Biochemist: A proline in a target loop, surrounded by antibody side chains, marks this site on the bacterial UPF0235 protein Deia_00987.

The target sequence is: MKINVKIFPCSKKQNLEILKDIFGNEVYEVRVISVPEDGKANRELIEILSKHFNTPKSNITIKSGLSSRAKVVEIIN

The starting antibody Fv is: VH: QVQLVQSGAEVKKPGASVKVSCKAFGYTFTDFAIHWVRQAPGQGLEWVGWIDPKDGKTNYAQKFQGRVTMTRDTSISTAYMELSRLRSDDTAVYYCARSSNDDPILDIWGQGTMVTVSS VL: DIQMTQSPSSVSASVGDRVTIACRASESIDNALNWYQQRPGKAPQLLIYAASYLKSGVPSRFSGSGSGTDFTLTINSLQPEDFATYYCQQDLDEPFTFGGGTKLEIK

Computed backbone of the complex, before any changes:
């Protein structure tokens, strides 16, 4: 399945919240503690999603938005 | 050394088009988005849009939609911005800038390309 | 679009002074705020990202603070090379809009 994620790096604590946009589409707002450098924020994002969906990190792929706060993430489960 | 090197200054007449190039050095070109930002003389910075070099996907500010086209040639690590139907208020320095690989932070900037539109 | 308002538009200061520059977003942008320095005739350079994180190599006399809608850039003990124009930019949602700039001039 594919999900829309908005990442917030450099947060004080980790958080995951599921919101809906004005069209009713789900957006996963994910706060990460890591700085957005050298893939650190993206790796922490994958860790948080791995725990949330109870699936190995290898089943989670950032399909687009590697250099963006708005990401499309694919989860194979 | 990571850098972006832009093409030289252009002088154009109203109604013409201009195409500015931005060549990347010292990093993997397809791993980072390229943004374009312009600055009219004596004015502030205005975001034009971005291109993802990996797949060529773009996003433009609404103000430029229909007049701007961003492309790239991955074989020579070069991004391009073309602005058509030029007006005198398009006179500006046009910068390319690389976003970081996690976030749209503009961490490396080209030297800028002056585009002058006059009759 | 998210509008970014900077104040003041210009400030005169002396070497050694402490200067604070404000940036306000028209809606909450969390910590999604970057600061850039532009010296005369040069391209902008990134100073601060995520409101308060210094880019590698930026002197510690620069600091950023704020979240939500209200943000500040502080320069402690101004140096001659700090006389430039400073821009904030939100990077939460496209278009990634800039503030109008603050010109810091030598008194």
């Amino acid at each position: 399945m594919k999900i829309n994620v908005k990442i917030f790096p450099c947060s004080k604590k980790q958080n995951l919240e599921i919101l809906k946009d004005i069209f009713g589409n789900e957006v996963y707002e994910v706060r990460v503690i890591s700085v957005p450098e050298d893939g650190k924020a993206n790796r922490e994002l994958i860790e948080i999603l791995s725990k949330h969906f109870n699936t190995p990190k290898s089943n989670i792929t950032i399909k687009s938005g590697l250099s963006s706060r708005a990401k499309v993430v694919e989860i194979i489960n | 050394q990571v850098q972006l090197v832009q093409s030289g200054a252009e002088v154009k007449k109203p109604g013409a088009s201009v195409k500015v190039s931005c060549k990347a050095f010292g990093y993997t070109f397809t791993d980072f988005a390229i943004h374009w930002v312009r600055q009219a003389p004596g004015q502030g910075l205005e975001w034009v849009g971005w291109i993802d070099p990996k797949d060529g996907k773009t996003n433009y500010a609404q103000k430029f939609q229909g007049r701007v086209t961003m492309t790239r040639d991955t074989s020579i690590s070069t991004a391009y911005m073309e602005l058509s139907r030029l007006r005198s208020d398009d006179t500006a320095v046009y910068y390319c800038a690389r976003s970081s690989n996690d976030d749209p932070i503009l961490d490396i900037w080209g030297q800028g390309t002056m585009v002058t539109v006059s009759s | 679009d998210i509008q970014m308002t900077q104040s003041p538009s210009s400030v005169s200061a002396s070497v050694g002074d402490r200067v604070t520059i404000a940036c306000r977003a028209s809606e909450s942008i969390d910590n999604a705020l970057n600061w850039y320095q532009q010296r005369p005739g040069k391209a902008p350079q990134l100073l601060i990202y995520a409101a308060s994180y210094l880019k590698s190599g930026v002197p510690s006399r620069f600091s950023g603070s704020g979240s939500g809608t209200d943000f500040t850039l502080t320069i402690n003990s101004l140096q001659p090379e700090d006389f430039a124009t400073y821009y904030c930019q939100q990077d939460l949602d496209e278009p990634f809009t800039f503030g109008g700039g603050t010109k810091l001039e030598i008194k």

How do they meet?

Structural biologist: That proline is Pro36. Target residues have no prefix, while H: and L: mark the heavy and light chains, each numbered sequentially. CDR-H3 touches both the Pro36 loop and the loop bearing Ser67 and Arg69, and the light chain extends to Lys6, Phe8 and Cys10. All structures and binding effects here are computed, not measured.

Biochemist: What does L:Asp30Glu do?

Structural biologist: It is predicted to be harmless, with no real gain. Either acid in CDR-L1 rests against Phe8 and forms a salt bridge with Arg31, so the extra length seems unimportant. The start remains the working design.

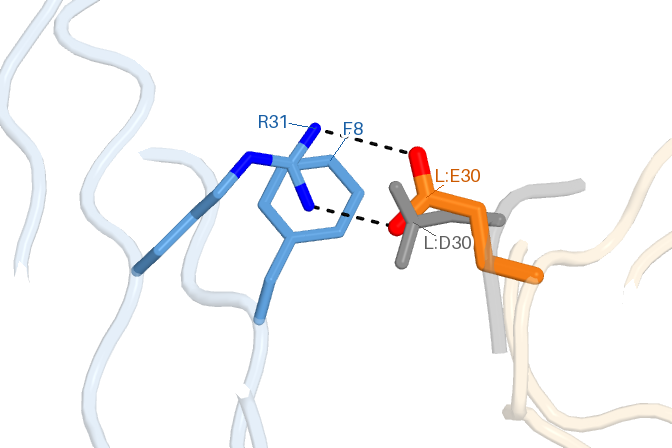
L:Asp30Glu beside Phe8 and Arg31, with the old side chain gray, the new one orange and target residues blue. Only one of the repeated predictions is pictured each time, with dashes for its possible hydrogen bonds; some don't hold up in repeat predictions, and the text doesn't count them.

Biochemist: And H:Asp103Gly, in CDR-H3?

Structural biologist: This swap is predicted to be very helpful, and it enters the working design. Glycine gives up the aspartate's packing on Pro36 and salt bridge with Arg69. However, H:Asn101 gains packing and a hydrogen bond at Asp38, and H:Asp102 now touches Glu37, though it loses a bond to Asn42. Removing the side chain may let its neighbors settle more closely.

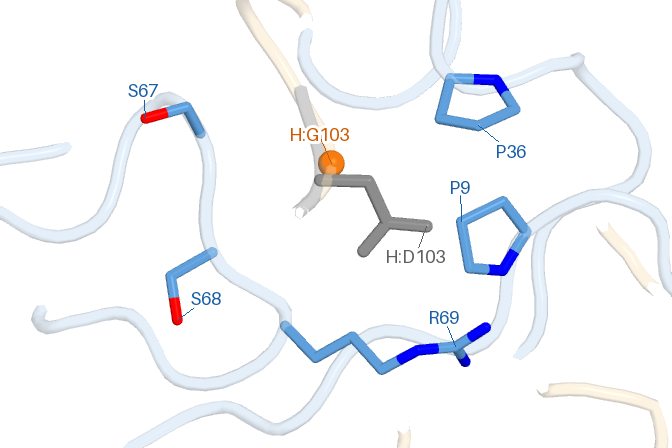
H:Asp103Gly amid Pro36, Ser67, Ser68 and Arg69.

Biochemist: What about H:Phe32His + H:Ala33Gly?

Structural biologist: The pair is predicted to be helpful and is carried forward. These CDR-H1 positions keep their contacts: H:His32 grazes Ser67, and H:Gly33 bonds to it through the backbone. H:Trp50 newly meets Ser68, perhaps reflecting a closer fit, but neither swap can be credited alone.

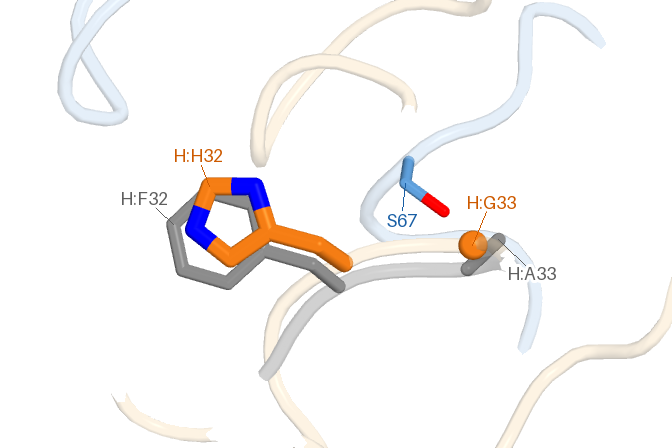
H:Phe32His + H:Ala33Gly next to Ser67.

Biochemist: How does H:Ser100Gly + L:Tyr49Trp fare?

Structural biologist: It is predicted to be very harmful. Glycine removes a CDR-H3 hydrogen bond to the Pro36 backbone. The framework tryptophan reaches Cys10 but loses the tyrosine's hydrogen bond and packing with Glu37. H:Asn101 also loses bonds to Asp38 and Asn42. Either swap could be responsible.

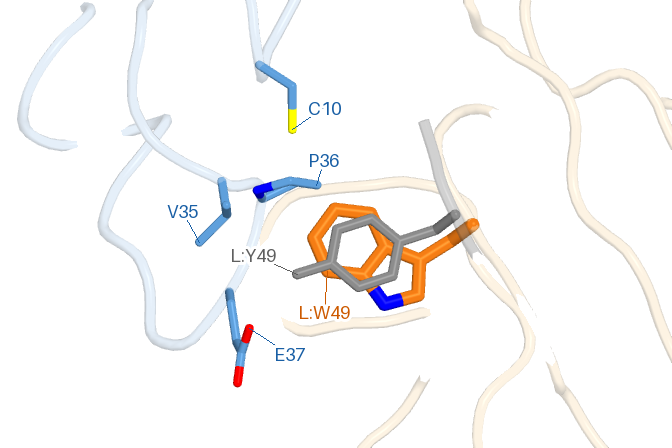
L:Tyr49Trp with Cys10, Val35, Pro36 and Glu37.

Biochemist: What happens with L:Asp91Glu, in CDR-L3?

Structural biologist: The prediction is that it is strongly harmful. The salt bridge with Arg69 survives, but the hydrogen bond from this residue's backbone to that arginine disappears. Accommodating the longer acid probably shifts the loop, so charge alone seems insufficient.

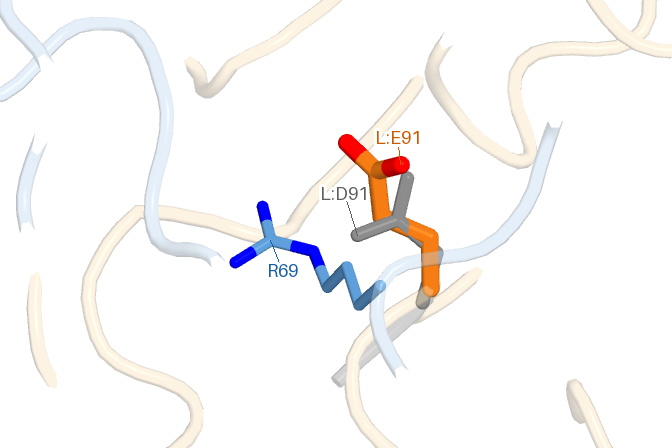
L:Asp91Glu facing Arg69.

Biochemist: And the variant H:Ser99Ile + H:Asp102Asn?

Structural biologist: Together they are predicted to be very harmful. Isoleucine trades a hydrogen bond to Ser67 for packing on Leu66 and Ser67. H:Asp102 bonds to the backbone of Glu37 and of Gly39 through Asn42, where a helix begins, and asparagine replaces that network with bonds to Asn42 and Lys71. Exposed amides at a helix start suit a negative charge, so its loss plausibly matters, though the two swaps aren't separated.

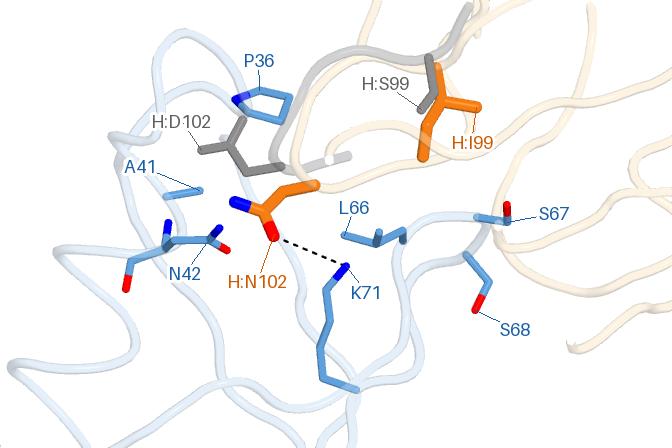
H:Ser99Ile + H:Asp102Asn among Pro36, Asn42, Leu66, Ser67 and Lys71.

Biochemist: What about H:Ser99Gly alone?

Structural biologist: That is predicted to be harmful. The hydrogen bond to Ser67 goes and other contacts hold, suggesting that this small CDR-H3 hydroxyl makes its own contribution.

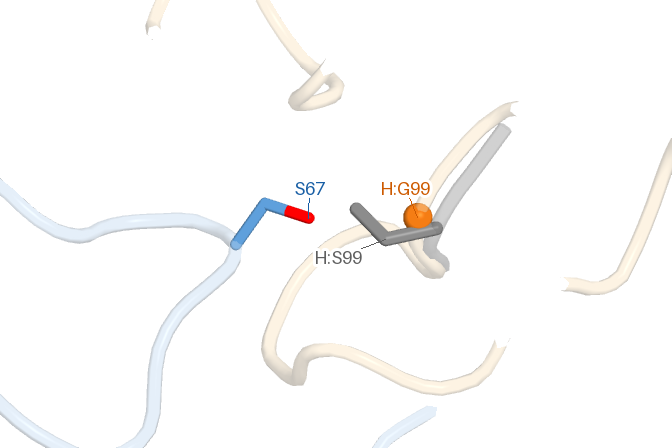
H:Ser99Gly near Ser67.

Biochemist: What does H:Asn101His do?

Structural biologist: It is predicted to be helpful and joins the working design. Histidine keeps the bond to the Gly39 backbone and lies against both Asp38 and Gly39, while the bonds to Asp38 and Asn42 go. Next door, H:Asp102 exchanges a bond to Glu37 for a backbone pairing with Pro36. The flat ring may cover this turn better.

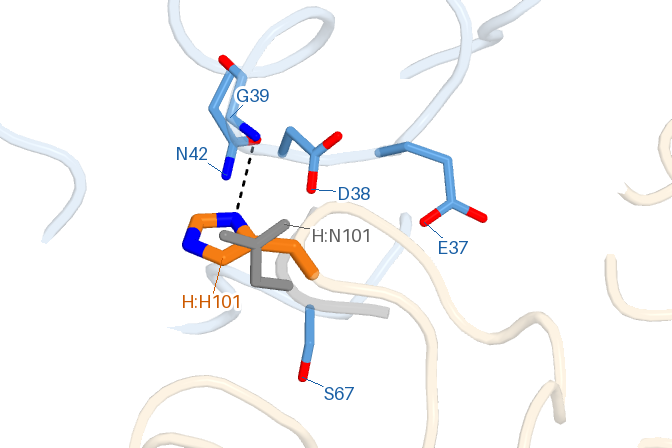
H:Asn101His beside Glu37, Asp38, Gly39 and Asn42.

Biochemist: And L:Tyr53His, in CDR-L2?

Structural biologist: Predicted to be harmless but no better, it isn't kept. The smaller ring still touches Cys10 and no longer reaches Val35, a contact that appears dispensable.

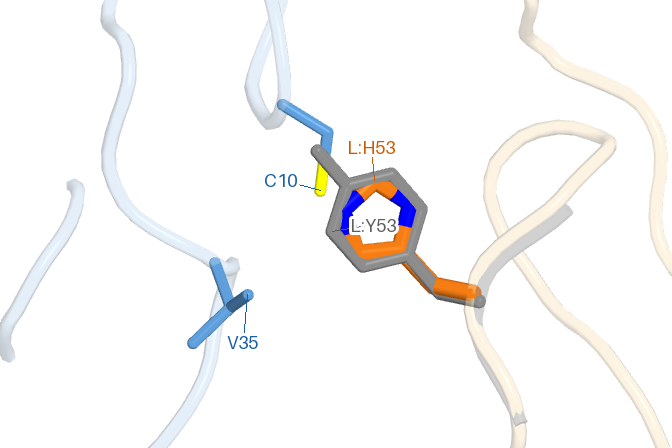
L:Tyr53His with Cys10 and Val35.

Biochemist: How about H:Ser100Asn?

Structural biologist: This variant is predicted to be very harmful. Asparagine preserves the bond to the Pro36 backbone, so its own contacts don't explain the result. Elsewhere, H:Asp102 loses its backbone pairing with Pro36, H:Lys54 leaves Leu66 and L:Tyr49 leaves Val35. The added bulk may displace the surrounding interface.

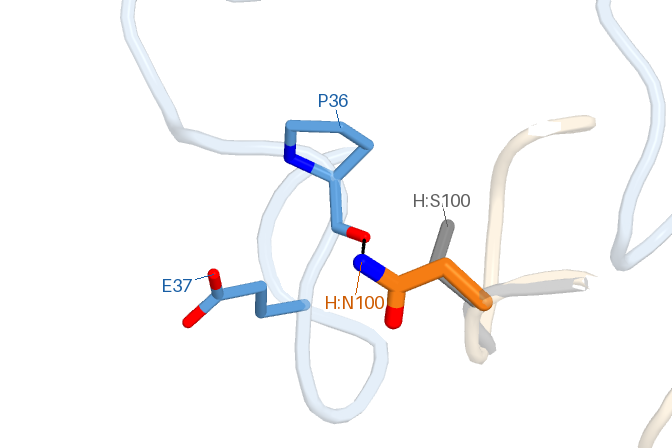
H:Ser100Asn next to Pro36 and Glu37.

Biochemist: What comes of H:Gly33Phe?

Structural biologist: A strongly harmful effect is predicted. The ring lies on Ser67 and Ser68, but the backbone bond to Ser67 is lost. H:Trp50 moves from Ser68 to Leu66 and Ser67, and H:His101 parts from Asp38. There seems to be no room for a ring without rearrangement.

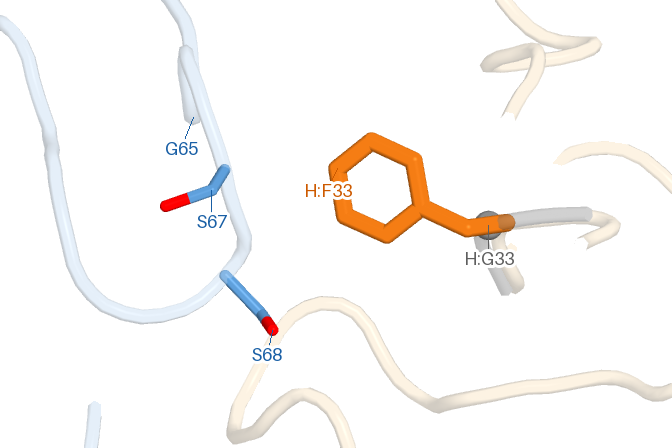
H:Gly33Phe alongside Gly65, Ser67 and Ser68.

Biochemist: And H:Gly33Thr + L:Asp91Tyr?

Structural biologist: The combination is predicted to be very harmful. No reliable arrangement of the complex emerges, so the new contacts are unknown. Threonine adds bulk near Ser67 and tyrosine removes a charge paired with Arg69. Either could contribute.

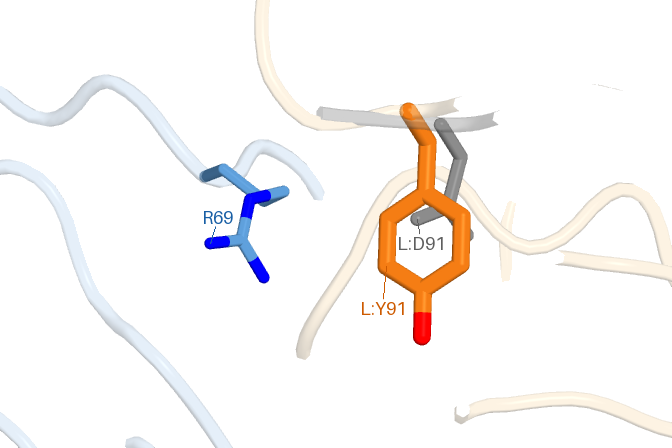
L:Asp91Tyr with Arg69.

Biochemist: What about H:Ile105Asn, in CDR-H3?

Structural biologist: It is predicted to be essentially neutral, so isoleucine stays. Asparagine only brushes Pro36, where isoleucine packs against it. Other residues still cover the proline, which may explain the tolerance.

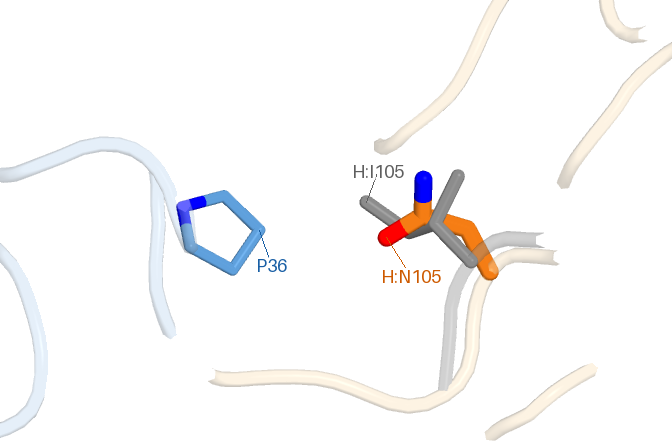
H:Ile105Asn near Pro36.

Biochemist: How does H:Asp102Tyr + L:Tyr49Leu turn out?

Structural biologist: These swaps are predicted to be very harmful together. H:Tyr102 bonds to the backbone at Glu37 and Lys40, rather than all along Gly39 to Asn42. L:Leu49 retains Pro36 but loses Cys10 and Val35. Both the helix contacts and the framework packing thin out, and their shares can't be told apart.

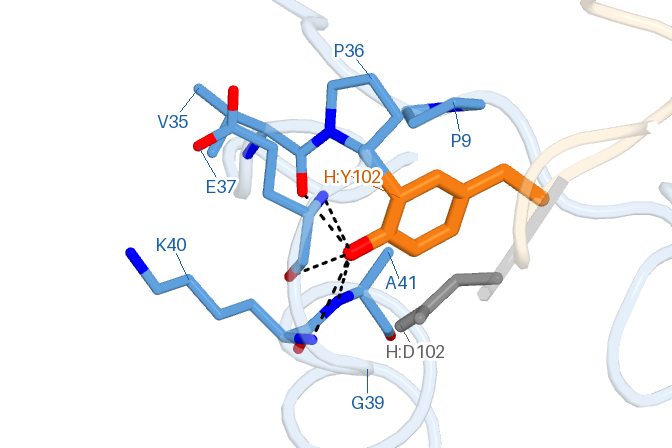
H:Asp102Tyr among Pro36, Glu37, Gly39, Lys40 and Ala41.

Biochemist: And H:Asp102Leu by itself?

Structural biologist: It is predicted to be severely harmful. The modelled complex is too uncertain for its contacts to be read. Leucine is close to aspartate in shape, but its side chain accepts no hydrogen bonds, presumably leaving the helix amides without a partner.

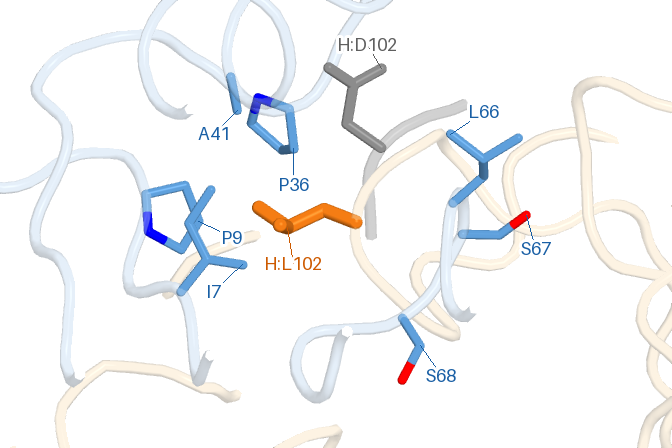
H:Asp102Leu with Pro36, Ala41, Leu66 and Ser67.

Biochemist: What does H:Asp102Ser do?

Structural biologist: Serine, too, is predicted to be very harmful. Of the aspartate's contacts, only packing on Pro36 remains. A short, neutral hydroxyl apparently cannot replace a carboxylate that engages several backbone groups at once.

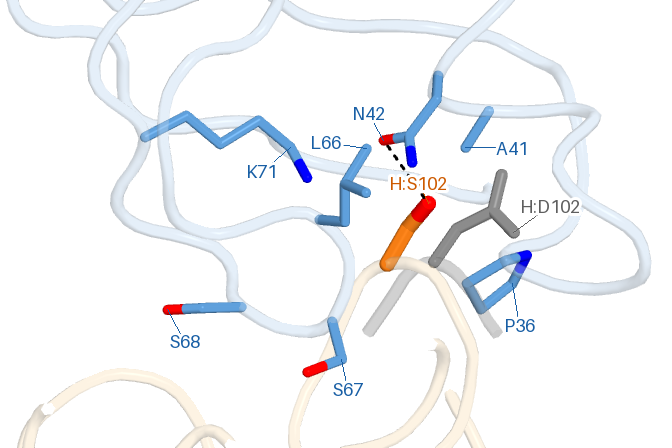
H:Asp102Ser amid Pro36, Ala41, Asn42 and Ser67.

Biochemist: How about H:Pro104Asn?

Structural biologist: That swap is predicted to be strongly harmful. Proline rests against Arg69, whereas asparagine hardly meets that loop. H:Asp102 also loses bonds to Pro36 and Gly39 while gaining one to Glu37. The rigid ring may hold CDR-H3 in shape as well as supplying contact.

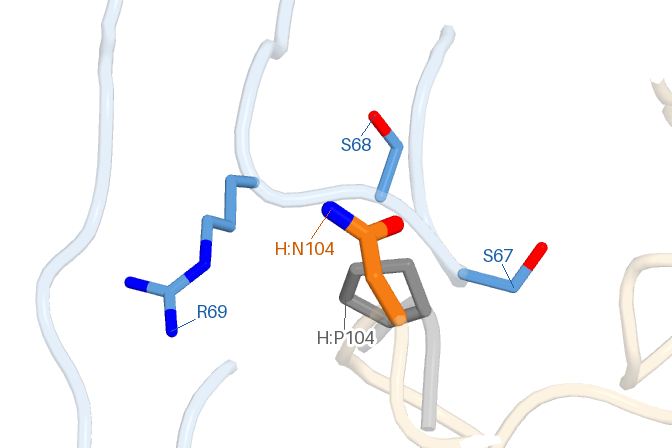
H:Pro104Asn beside Ser67, Ser68 and Arg69.

Biochemist: Which design comes out best overall?

Structural biologist: The one carrying H:Phe32His + H:Ala33Gly + H:Asn101His + H:Asp103Gly, with the light chain unchanged. Its predicted binding is far better than the start's, and its interface is modelled with confidence.

Its sequence is: VH: QVQLVQSGAEVKKPGASVKVSCKAFGYTFTDHGIHWVRQAPGQGLEWVGWIDPKDGKTNYAQKFQGRVTMTRDTSISTAYMELSRLRSDDTAVYYCARSSHDGPILDIWGQGTMVTVSS VL: DIQMTQSPSSVSASVGDRVTIACRASESIDNALNWYQQRPGKAPQLLIYAASYLKSGVPSRFSGSGSGTDFTLTINSLQPEDFATYYCQQDLDEPFTFGGGTKLEIK

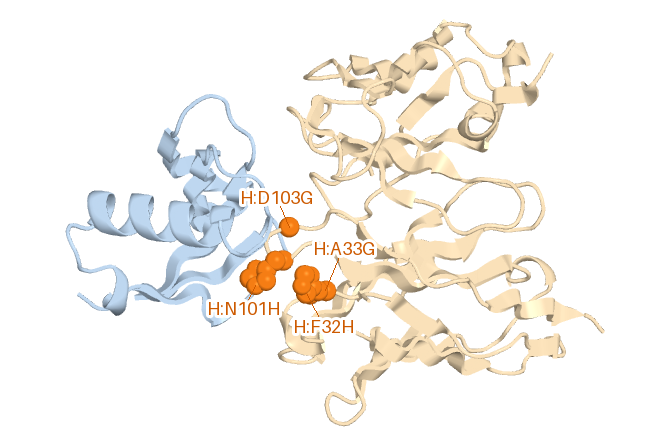
The whole final complex, with the target pale blue, the binder pale orange and side chains that differ from the start as orange spheres.

Biochemist: So what does this target want from a binder?

Structural biologist: The predictions favor an aspartate at H:102, facing the backbone from Gly39 to Asn42. Around it, they prefer small hydroxyls at H:Ser99 and H:Ser100, the ring of H:His101 over Asp38 and Gly39, no side chain at H:Gly103, and a rigid H:Pro104 against Arg69. H:Gly33, introduced together with H:His32, suits the close approach to Ser67. In the light chain, they favor the short acid L:Asp91 at Arg69. L:Tyr49 covers Cys10, Val35 and Pro36, although no variant isolates its importance.

There appears to be some latitude at L:Asp30, L:Tyr53 and H:Ile105. The predictions argue against bulk at H:33 or H:100, a longer acid at L:91, giving up the proline at H:104, and trading the carboxylate of H:Asp102 for a neutral side chain.